# A nanobody against a viral endonuclease

A tyrosine on one of the target's helices lay at the center of this site, with hydrophobic side chains around it and charged ones farther out. The target was an endonuclease from a prokaryotic double-stranded DNA virus, and the binder a nanobody, numbered sequentially along its chain.

Target: MSIRFENKKDLERENKAVSFFCKLYGFTFKKLGDNDVDFAIIKNNRIICYLEVKGRNRYLNDCYPLPVAIRKLLKLSDKRLNPVMLWACYDGIIFSRVELLKGEIKTGGRKPRVGSTNDIEIMAYYDKDKNLIEVKYEMQKL

Starting nanobody: DVQLVESGGGLVQPGGSLRLSCAASESITDSDVMAWYRQGPGEQRELVAVIFVGDRIKYADSVKGRFTISRDNAKNMVYLLMSNLRPEDTAVYYCNRPLSDPWGQGTQVTVSS

Backbone model:
């Protein structure tokens, strides 16, 4: 069995994105278990919010609309989690509190067919919006 | 719990300027992220400007070149200098440590058309 480099690169990009987000805010993070939201975000030994990250194989200037499966958003439905959604693009991150997201809900992925029902999901699509915060990796000085 | 109190709002004509102030009840440092938000009538609250750790600053596209966020940690103050104001800038303005603090009462800015 071989490990696919593509899956490893996706994980590395997501970890870079969360690390950069935390660096922007002076936070730390803890990765949660497979059945939980991806991360707990921590400051001063307190959980500040919970964060879900999704890779986006696009650059910031060409990544909209932003898709996310509704099943992932349901993990963030508890308002007490103070949840944040983060997209990891090639050149930076996009994030927002989930409560501020306004999007169009429709079916996405592949056509309904015999075989793989896991490929057909209800999706939210988010257009560029003033509540989506974009930060490039390479514009950190000055 | 840190209390943040906004002030400096008022009525101003289009093209005018205002400086908003945010007084913190406790020390703020360069490790604190500070931001200004605003909420217009019937609108969602939106980010106006943020100073991240390491002094990276981001502005909403609608205010770039007109607004300047700054901080004075020795005075526990954050400022928003607003120039060339437009009727669309009419809103209640809030100072906040994003993701960390509850919202304060804000300060009203009204730009008469």
């Amino acid at each position: 069995m071989s490990i696919r480099f593509e899956n490893k690169k996706d994980l590395e990009r997501e970890n870079k994105a969360v690390s950069f987000f935390c660096k922007l805010y002076g936070f730390t993070f803890k990765k949660l278990g497979d059945n939980d939201v991806d991360f707990a975000i921590i400051k001063n030994n307190r959980i500040i919010c919970y964060l879900e990250v999704k890779g986006r194989n696009r650059y910031l200037n060409d990544c909209y609309p932003l898709p996310v499966a509704i099943r992932k958003l349901l993990k963030l439905s508890d308002k007490r989690l103070n949840p944040v959604m983060l997209w990891a693009c090639y050149d930076g991150i996009i994030f927002s509190r989930v409560e501020l997201l306004k999007g169009e809900i429709k079916t996405g992925g592949r056509k309904p067919r015999v075989g793989s029902t896991n490929d057909i999901e209800i999706m939210a699509y988010y257009d560029k919006d003033k509540n989506l915060i974009e930060v490039k990796y390479e514009m950190q000085k000055l | 719990d840190v209390q943040l109190v906004e002030s400096g709002g008022g009525l101003v004509q289009p093209g005018g300027s205002l400086r908003l102030s945010c007084a913190a009840s406790e020390s703020i440092t360069d490790s604190d992220v500070m931001a200004w938000y605003r909420q217009g009538p019937g609108e969602q609250r939106e980010l106006v400007a943020v100073i991240f750790v390491g002094d990276r600053i981001k502005y909403a596209d609608s205010v770039k070149g007109r607004f300047t966020i700054s901080r004075d940690n020795a005075k526990n103050m954050v400022y928003l200098l607003m120039s060339n104001l437009r009727p669309e800038d009419t809103a209640v303005y809030y100072c906040n440590r994003p993701l960390s603090d509850p919202w304060g009462q804000g300060t009203q800015v009204t730009v008469s058309s």

Every structure and outcome here was predicted by computer, and none was measured. Each step altered the best design so far, the incumbent.

## The surface around the target's Tyr25

At the outset, the binder's Val33 (CDR1), Phe52 and Val53 (CDR2), and Pro98 and Leu99 (CDR3) all lay against the target's Tyr25.

With serine 31 to asparagine, valine 53 to leucine and leucine 99 to phenylalanine, the first variant likely ranked above the starting design as a binder, and it became the incumbent. Position 31 lost a backbone hydrogen bond to the target's Lys43, while Leu53 added contact with Gly26. Phe99 gave up the target's Asn82 and Arg97 but reached Phe21, Phe27, Cys49 and Val84, a hydrophobic pocket suited to an aromatic ring. No single change could be credited.

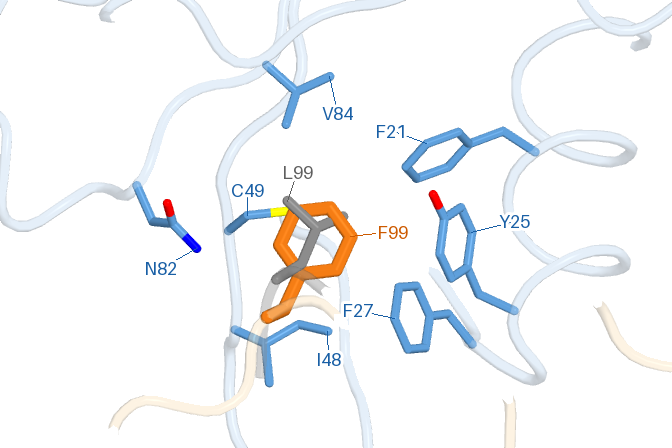
Leucine 99 to phenylalanine near target Phe21, Tyr25 and Phe27, with the old side chain gray, the new orange and the target blue. Here and below, any dashes link polar atoms that lie close in one sampled model; the description keeps to bonds found in a majority of the models.

Leucine 53 to isoleucine appeared beneficial to predicted binding and was kept. Both residues packed against the target's Leu24 and Tyr25 and made a backbone hydrogen bond with Leu24. Contact with Gly26 lapsed, while Phe99 gained the target's Ile48. Isoleucine's preference for an extended backbone may have helped.

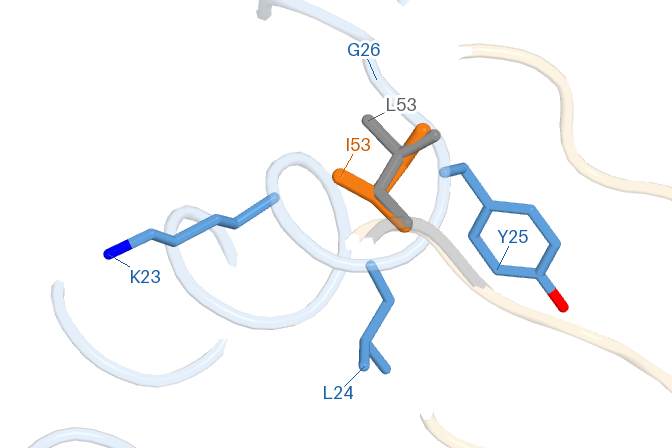
Leucine 53 to isoleucine, beside target Leu24, Tyr25 and Gly26.

Aspartate 101 to asparagine, in CDR3, had an unfavorable predicted effect and was dropped. Neither residue touched the target steadily, so the contacts left the loss unexplained.

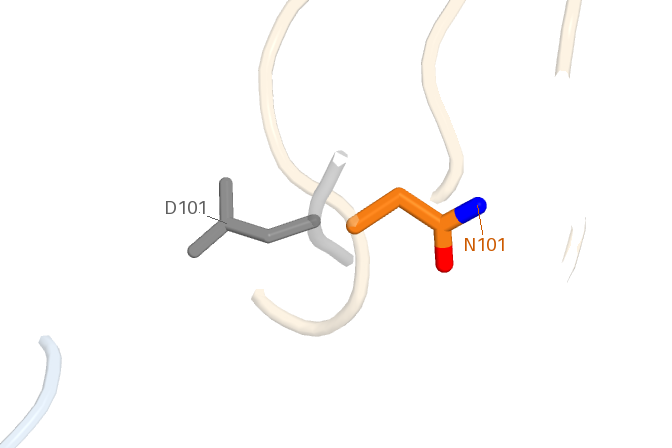
Aspartate 101 to asparagine, with no target residue close enough to draw.

## The pocket at binder position 99

The variant with valine 33 to methionine, phenylalanine 52 to isoleucine and phenylalanine 99 to lysine was predicted to bind far more weakly. The model could not place it reliably. Three residues touching the target's Tyr25 had changed together, one bringing charge to a nonpolar pocket.

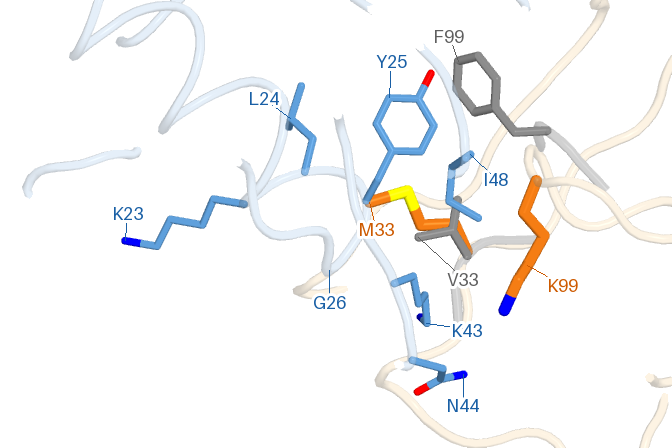
Phenylalanine 99 to lysine and valine 33 to methionine, laid onto the earlier pose near target Tyr25 and Ile48.

Phenylalanine 99 to leucine, made alone, gave a much weaker predicted binder than the incumbent. Leucine regained the backbone hydrogen bond to the target's Asn82 but lost Phe21 and Ile48, suggesting that in this loop it filled the pocket less well.

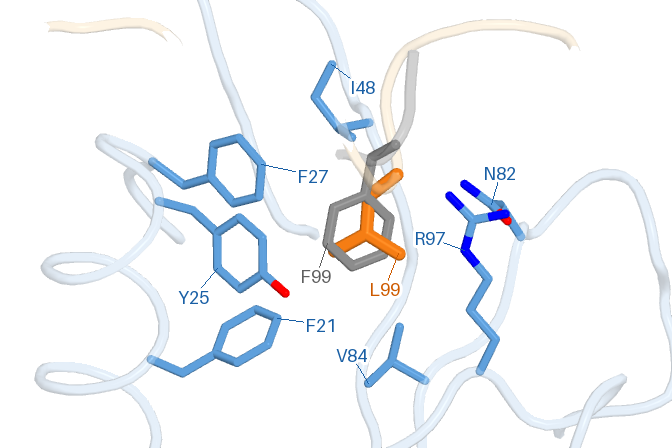
Phenylalanine 99 to leucine, among target Phe21, Tyr25, Ile48 and Asn82.

With phenylalanine 99 to glutamate, the binder likely ranked far below the incumbent. It docked differently, with Glu99 against the target's Pro67 and hydrogen-bonded to Tyr125. Burying a carboxylate in the original pocket was presumably too costly.

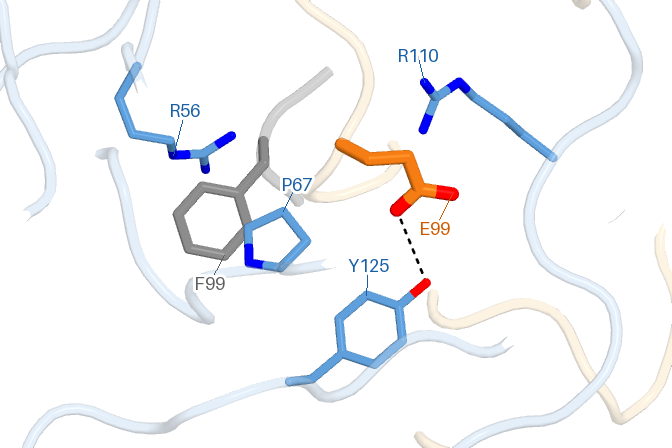
Phenylalanine 99 to glutamate near target Pro67 and Tyr125, with the old binder laid onto the new pose.

## CDR2 and the neighboring target strand

Asparagine 31 to serine, isoleucine 53 to valine and lysine 58 to serine together appeared detrimental to predicted binding. Positions 31 and 53 kept their contacts, but Ser58 lost lysine's hydrogen bond to the backbone of the target's Glu134, probably for lack of reach. The binder's Glu43 also lost its salt bridge to the target's Lys130.

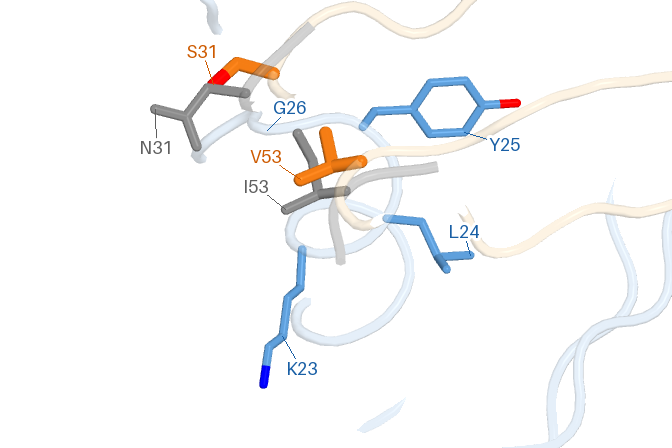
Isoleucine 53 to valine and asparagine 31 to serine, with target Leu24 and Tyr25.

The predicted effect of phenylalanine 52 to threonine, isoleucine 53 to glutamate and lysine 58 to histidine was strongly unfavorable. In a different pose, Thr52 retained the target's Tyr25 but lost Leu24 and Val135, and His58 left Glu134 for Leu24. Glu53 paired with the target's Lys43, which apparently did not repay the lost packing and backbone bonds.

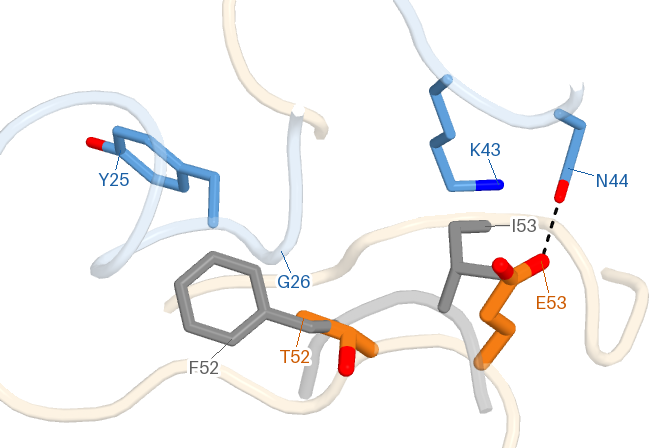
Isoleucine 53 to glutamate and phenylalanine 52 to threonine near target Tyr25 and Lys43, with the old binder laid onto the new pose.

All told, the variant with arginine 56 to valine, lysine 58 to serine and phenylalanine 99 to leucine was expected to bind far more weakly. The pose shifted, and both CDR2 hydrogen bonds to the target's backbone, at Lys136 and Glu134, disappeared. Leu99, already costly alone, retained only Tyr25, Arg97 and Asn82 as target partners.

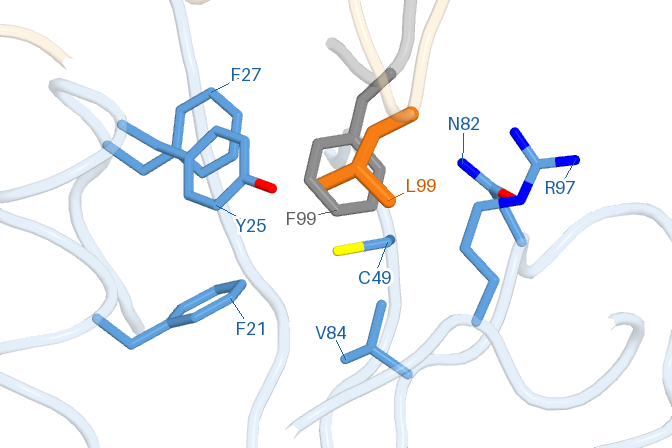
Phenylalanine 99 to leucine, with target Tyr25, Asn82 and Arg97.

## CDR1, CDR3 and the pocket rim

Valine 33 to tyrosine, lysine 58 to histidine and phenylalanine 99 to threonine produced a far weaker predicted binder, with no dependable pose. Added bulk beside the target's Tyr25, a shorter reach toward Glu134 or an underfilled pocket could each have contributed.

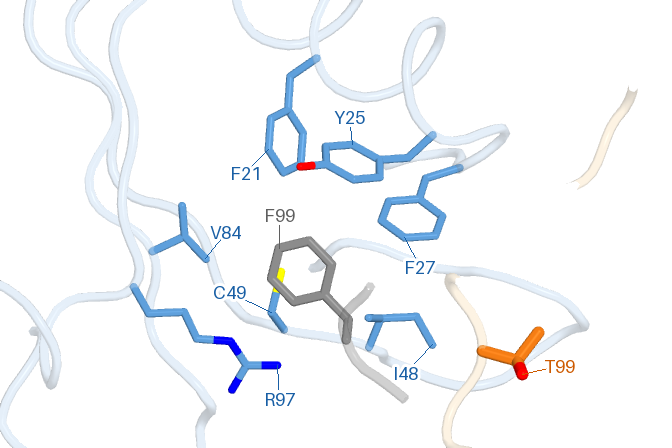
Phenylalanine 99 to threonine, laid onto the earlier pose among target Phe21, Tyr25 and Phe27.

With phenylalanine 99 to isoleucine, the binder likely ranked far below the incumbent. Isoleucine touched much of the pocket and its backbone bonded to the target's Asn82, but it missed Phe21 and Ile48, as leucine had. Hydrophobicity alone seemed insufficient.

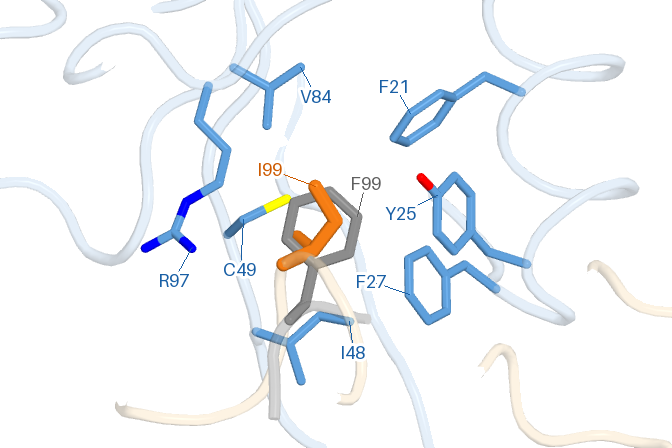
Phenylalanine 99 to isoleucine, among target Phe21, Ile48 and Val84.

Proline 98 to leucine with phenylalanine 99 to leucine appeared severely detrimental to predicted binding. No credible pose emerged. Pro98 had rested on the target's Tyr25, and removing its rigid ring may have loosened a loop already deprived of phenylalanine.

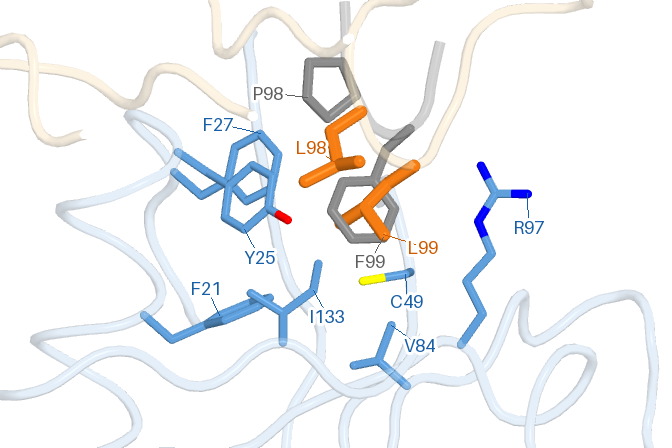
Phenylalanine 99 to leucine and proline 98 to leucine, with target Phe21, Tyr25 and Phe27.

Asparagine 31 to arginine was neutral for predicted binding, and the incumbent stayed. Either residue only grazed the target's Lys43, consistent with a peripheral position.

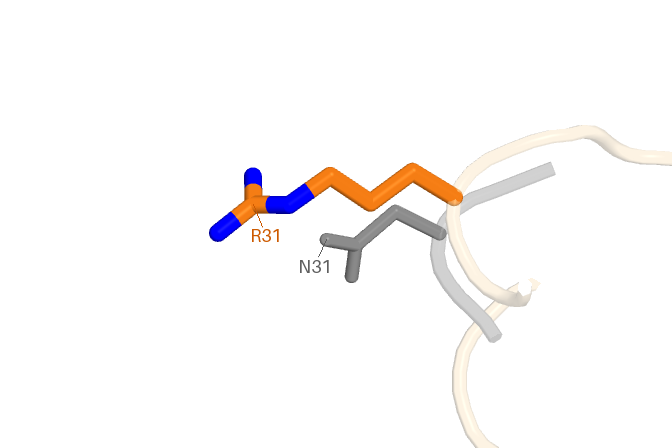
Asparagine 31 to arginine, with no target residue close enough to draw.

The variant with proline 98 to aspartate and phenylalanine 99 to leucine was predicted to bind more strongly and became the incumbent. Asp98 left the target's Tyr25, packed against Phe27 and formed a salt bridge with Lys43. Leu99 now reached the target's Phe21 while its backbone bonded to Asn82. Because the same leucine had fared badly beside proline, aspartate made the difference, perhaps by anchoring the loop so that leucine sat better.

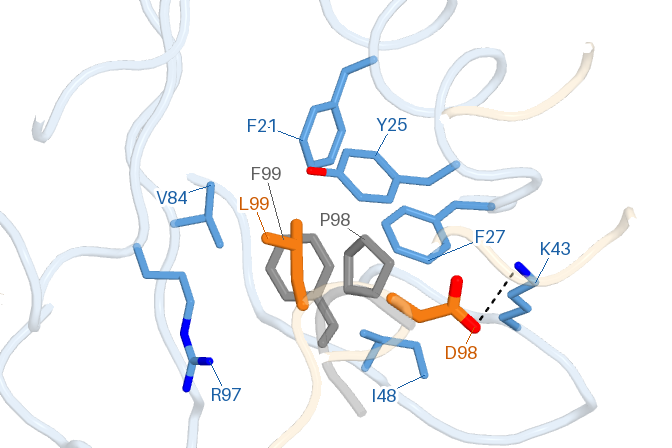
Phenylalanine 99 to leucine and proline 98 to aspartate, with target Phe21, Phe27 and Lys43.

Arginine 97 to histidine, aspartate 98 to glycine and aspartate 101 to asparagine gave a weaker predicted binder than this new incumbent. His97 removed a positive charge from beside the target's Arg46, but Gly98 lost the salt bridge to Lys43. Asn101 traded a salt bridge with the target's Arg97 for hydrogen bonds to that residue and Asn82. The lost charge pairs probably outweighed any relief from repulsion.

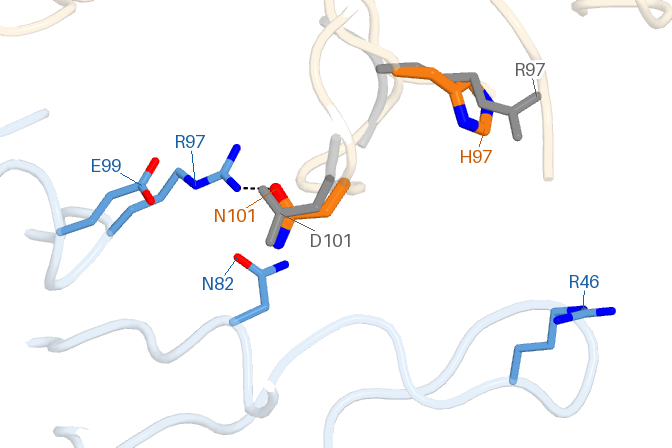
Aspartate 101 to asparagine and arginine 97 to histidine, with target Arg46, Asn82 and Arg97.

## The flanks of the target helix

With valine 33 to leucine, the binder likely ranked far below the incumbent. Valine had packed against the target's Tyr25, whereas the variant could not be placed reliably. Like the earlier methionine and tyrosine, leucine may have been too large there.

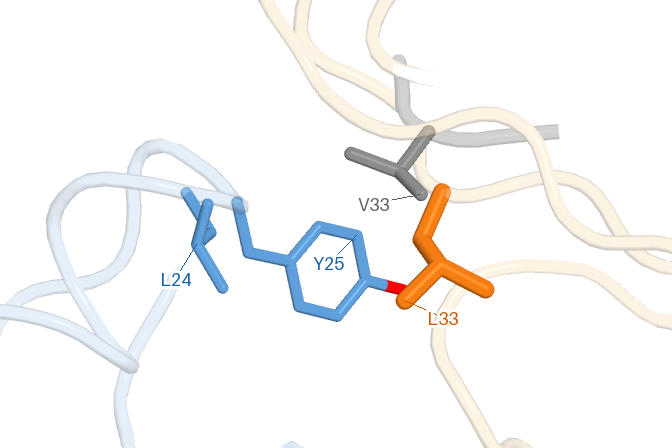
Valine 33 to leucine, beside target Leu24 and Tyr25.

Valine 33 to methionine, arginine 56 to asparagine and serine 100 to phenylalanine appeared highly detrimental to predicted binding, again leaving the pose uncertain. Besides enlarging position 33, they removed an arginine bonded to the target's Lys136 and Glu138, and added bulk where Ser100's backbone had bonded to the target's Arg97.

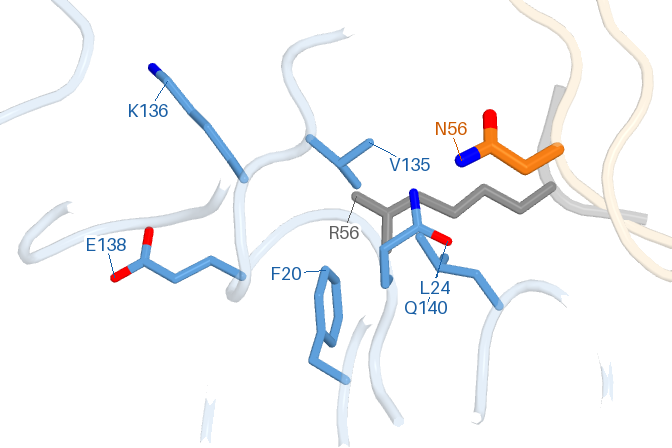
Arginine 56 to asparagine, near target Leu24, Lys136 and Glu138.

Phenylalanine 52 to threonine, isoleucine 53 to alanine and lysine 58 to tyrosine had a strongly unfavorable predicted effect. As the pose shifted, Thr52 kept only the target's Tyr25, Ala53 lost steady contact, and Tyr58 left Glu134 for Leu24. The smaller residues at 52 and 53 probably covered the helix poorly.

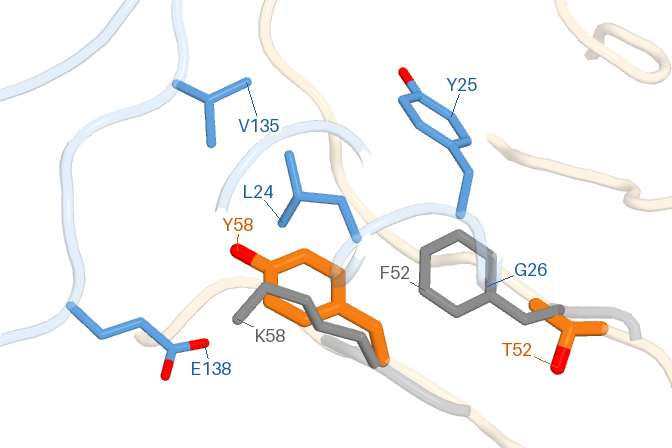
Lysine 58 to tyrosine and phenylalanine 52 to threonine near target Leu24 and Tyr25, with the old binder laid onto the new pose.

## The assembled interface

The best design overall came from step 14 and ranked far above the start in predicted binding. Its net changes were serine 31 to asparagine, valine 53 to isoleucine and proline 98 to aspartate.

Final nanobody: DVQLVESGGGLVQPGGSLRLSCAASESITDNDVMAWYRQGPGEQRELVAVIFIGDRIKYADSVKGRFTISRDNAKNMVYLLMSNLRPEDTAVYYCNRDLSDPWGQGTQVTVSS

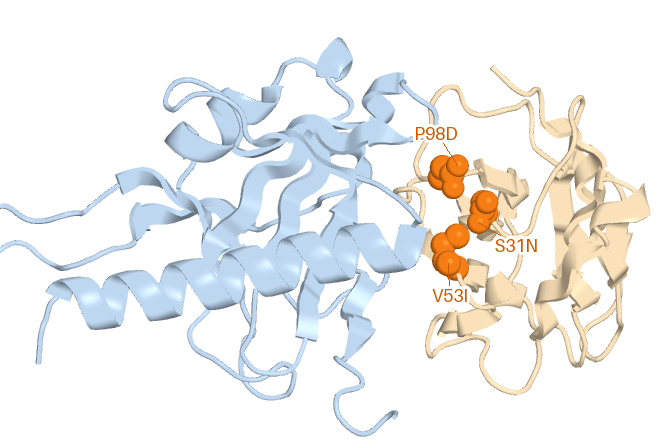
The final complex, with the target pale blue, the binder pale orange and side chains differing from the start as orange spheres.

The predictions favored hydrophobic cover for the target's Leu24 and Tyr25, supplied by a compact Val33, an aromatic Phe52 and a branched Ile53. Binder position 99 did best when it reached the target's Phe21, as phenylalanine beside Pro98 or, better, leucine beside Asp98.

Around this core, they favored the binder's acidic Asp98 and Asp101 facing the target's Lys43 and Arg97. The long, basic Arg56 and Lys58 bonded to the target's backbone, though neither was tested alone. Position 31 tolerated arginine. The predictions argued against enlarging position 33, putting charge at 99, or exchanging CDR2's hydrophobic residues for small or polar ones.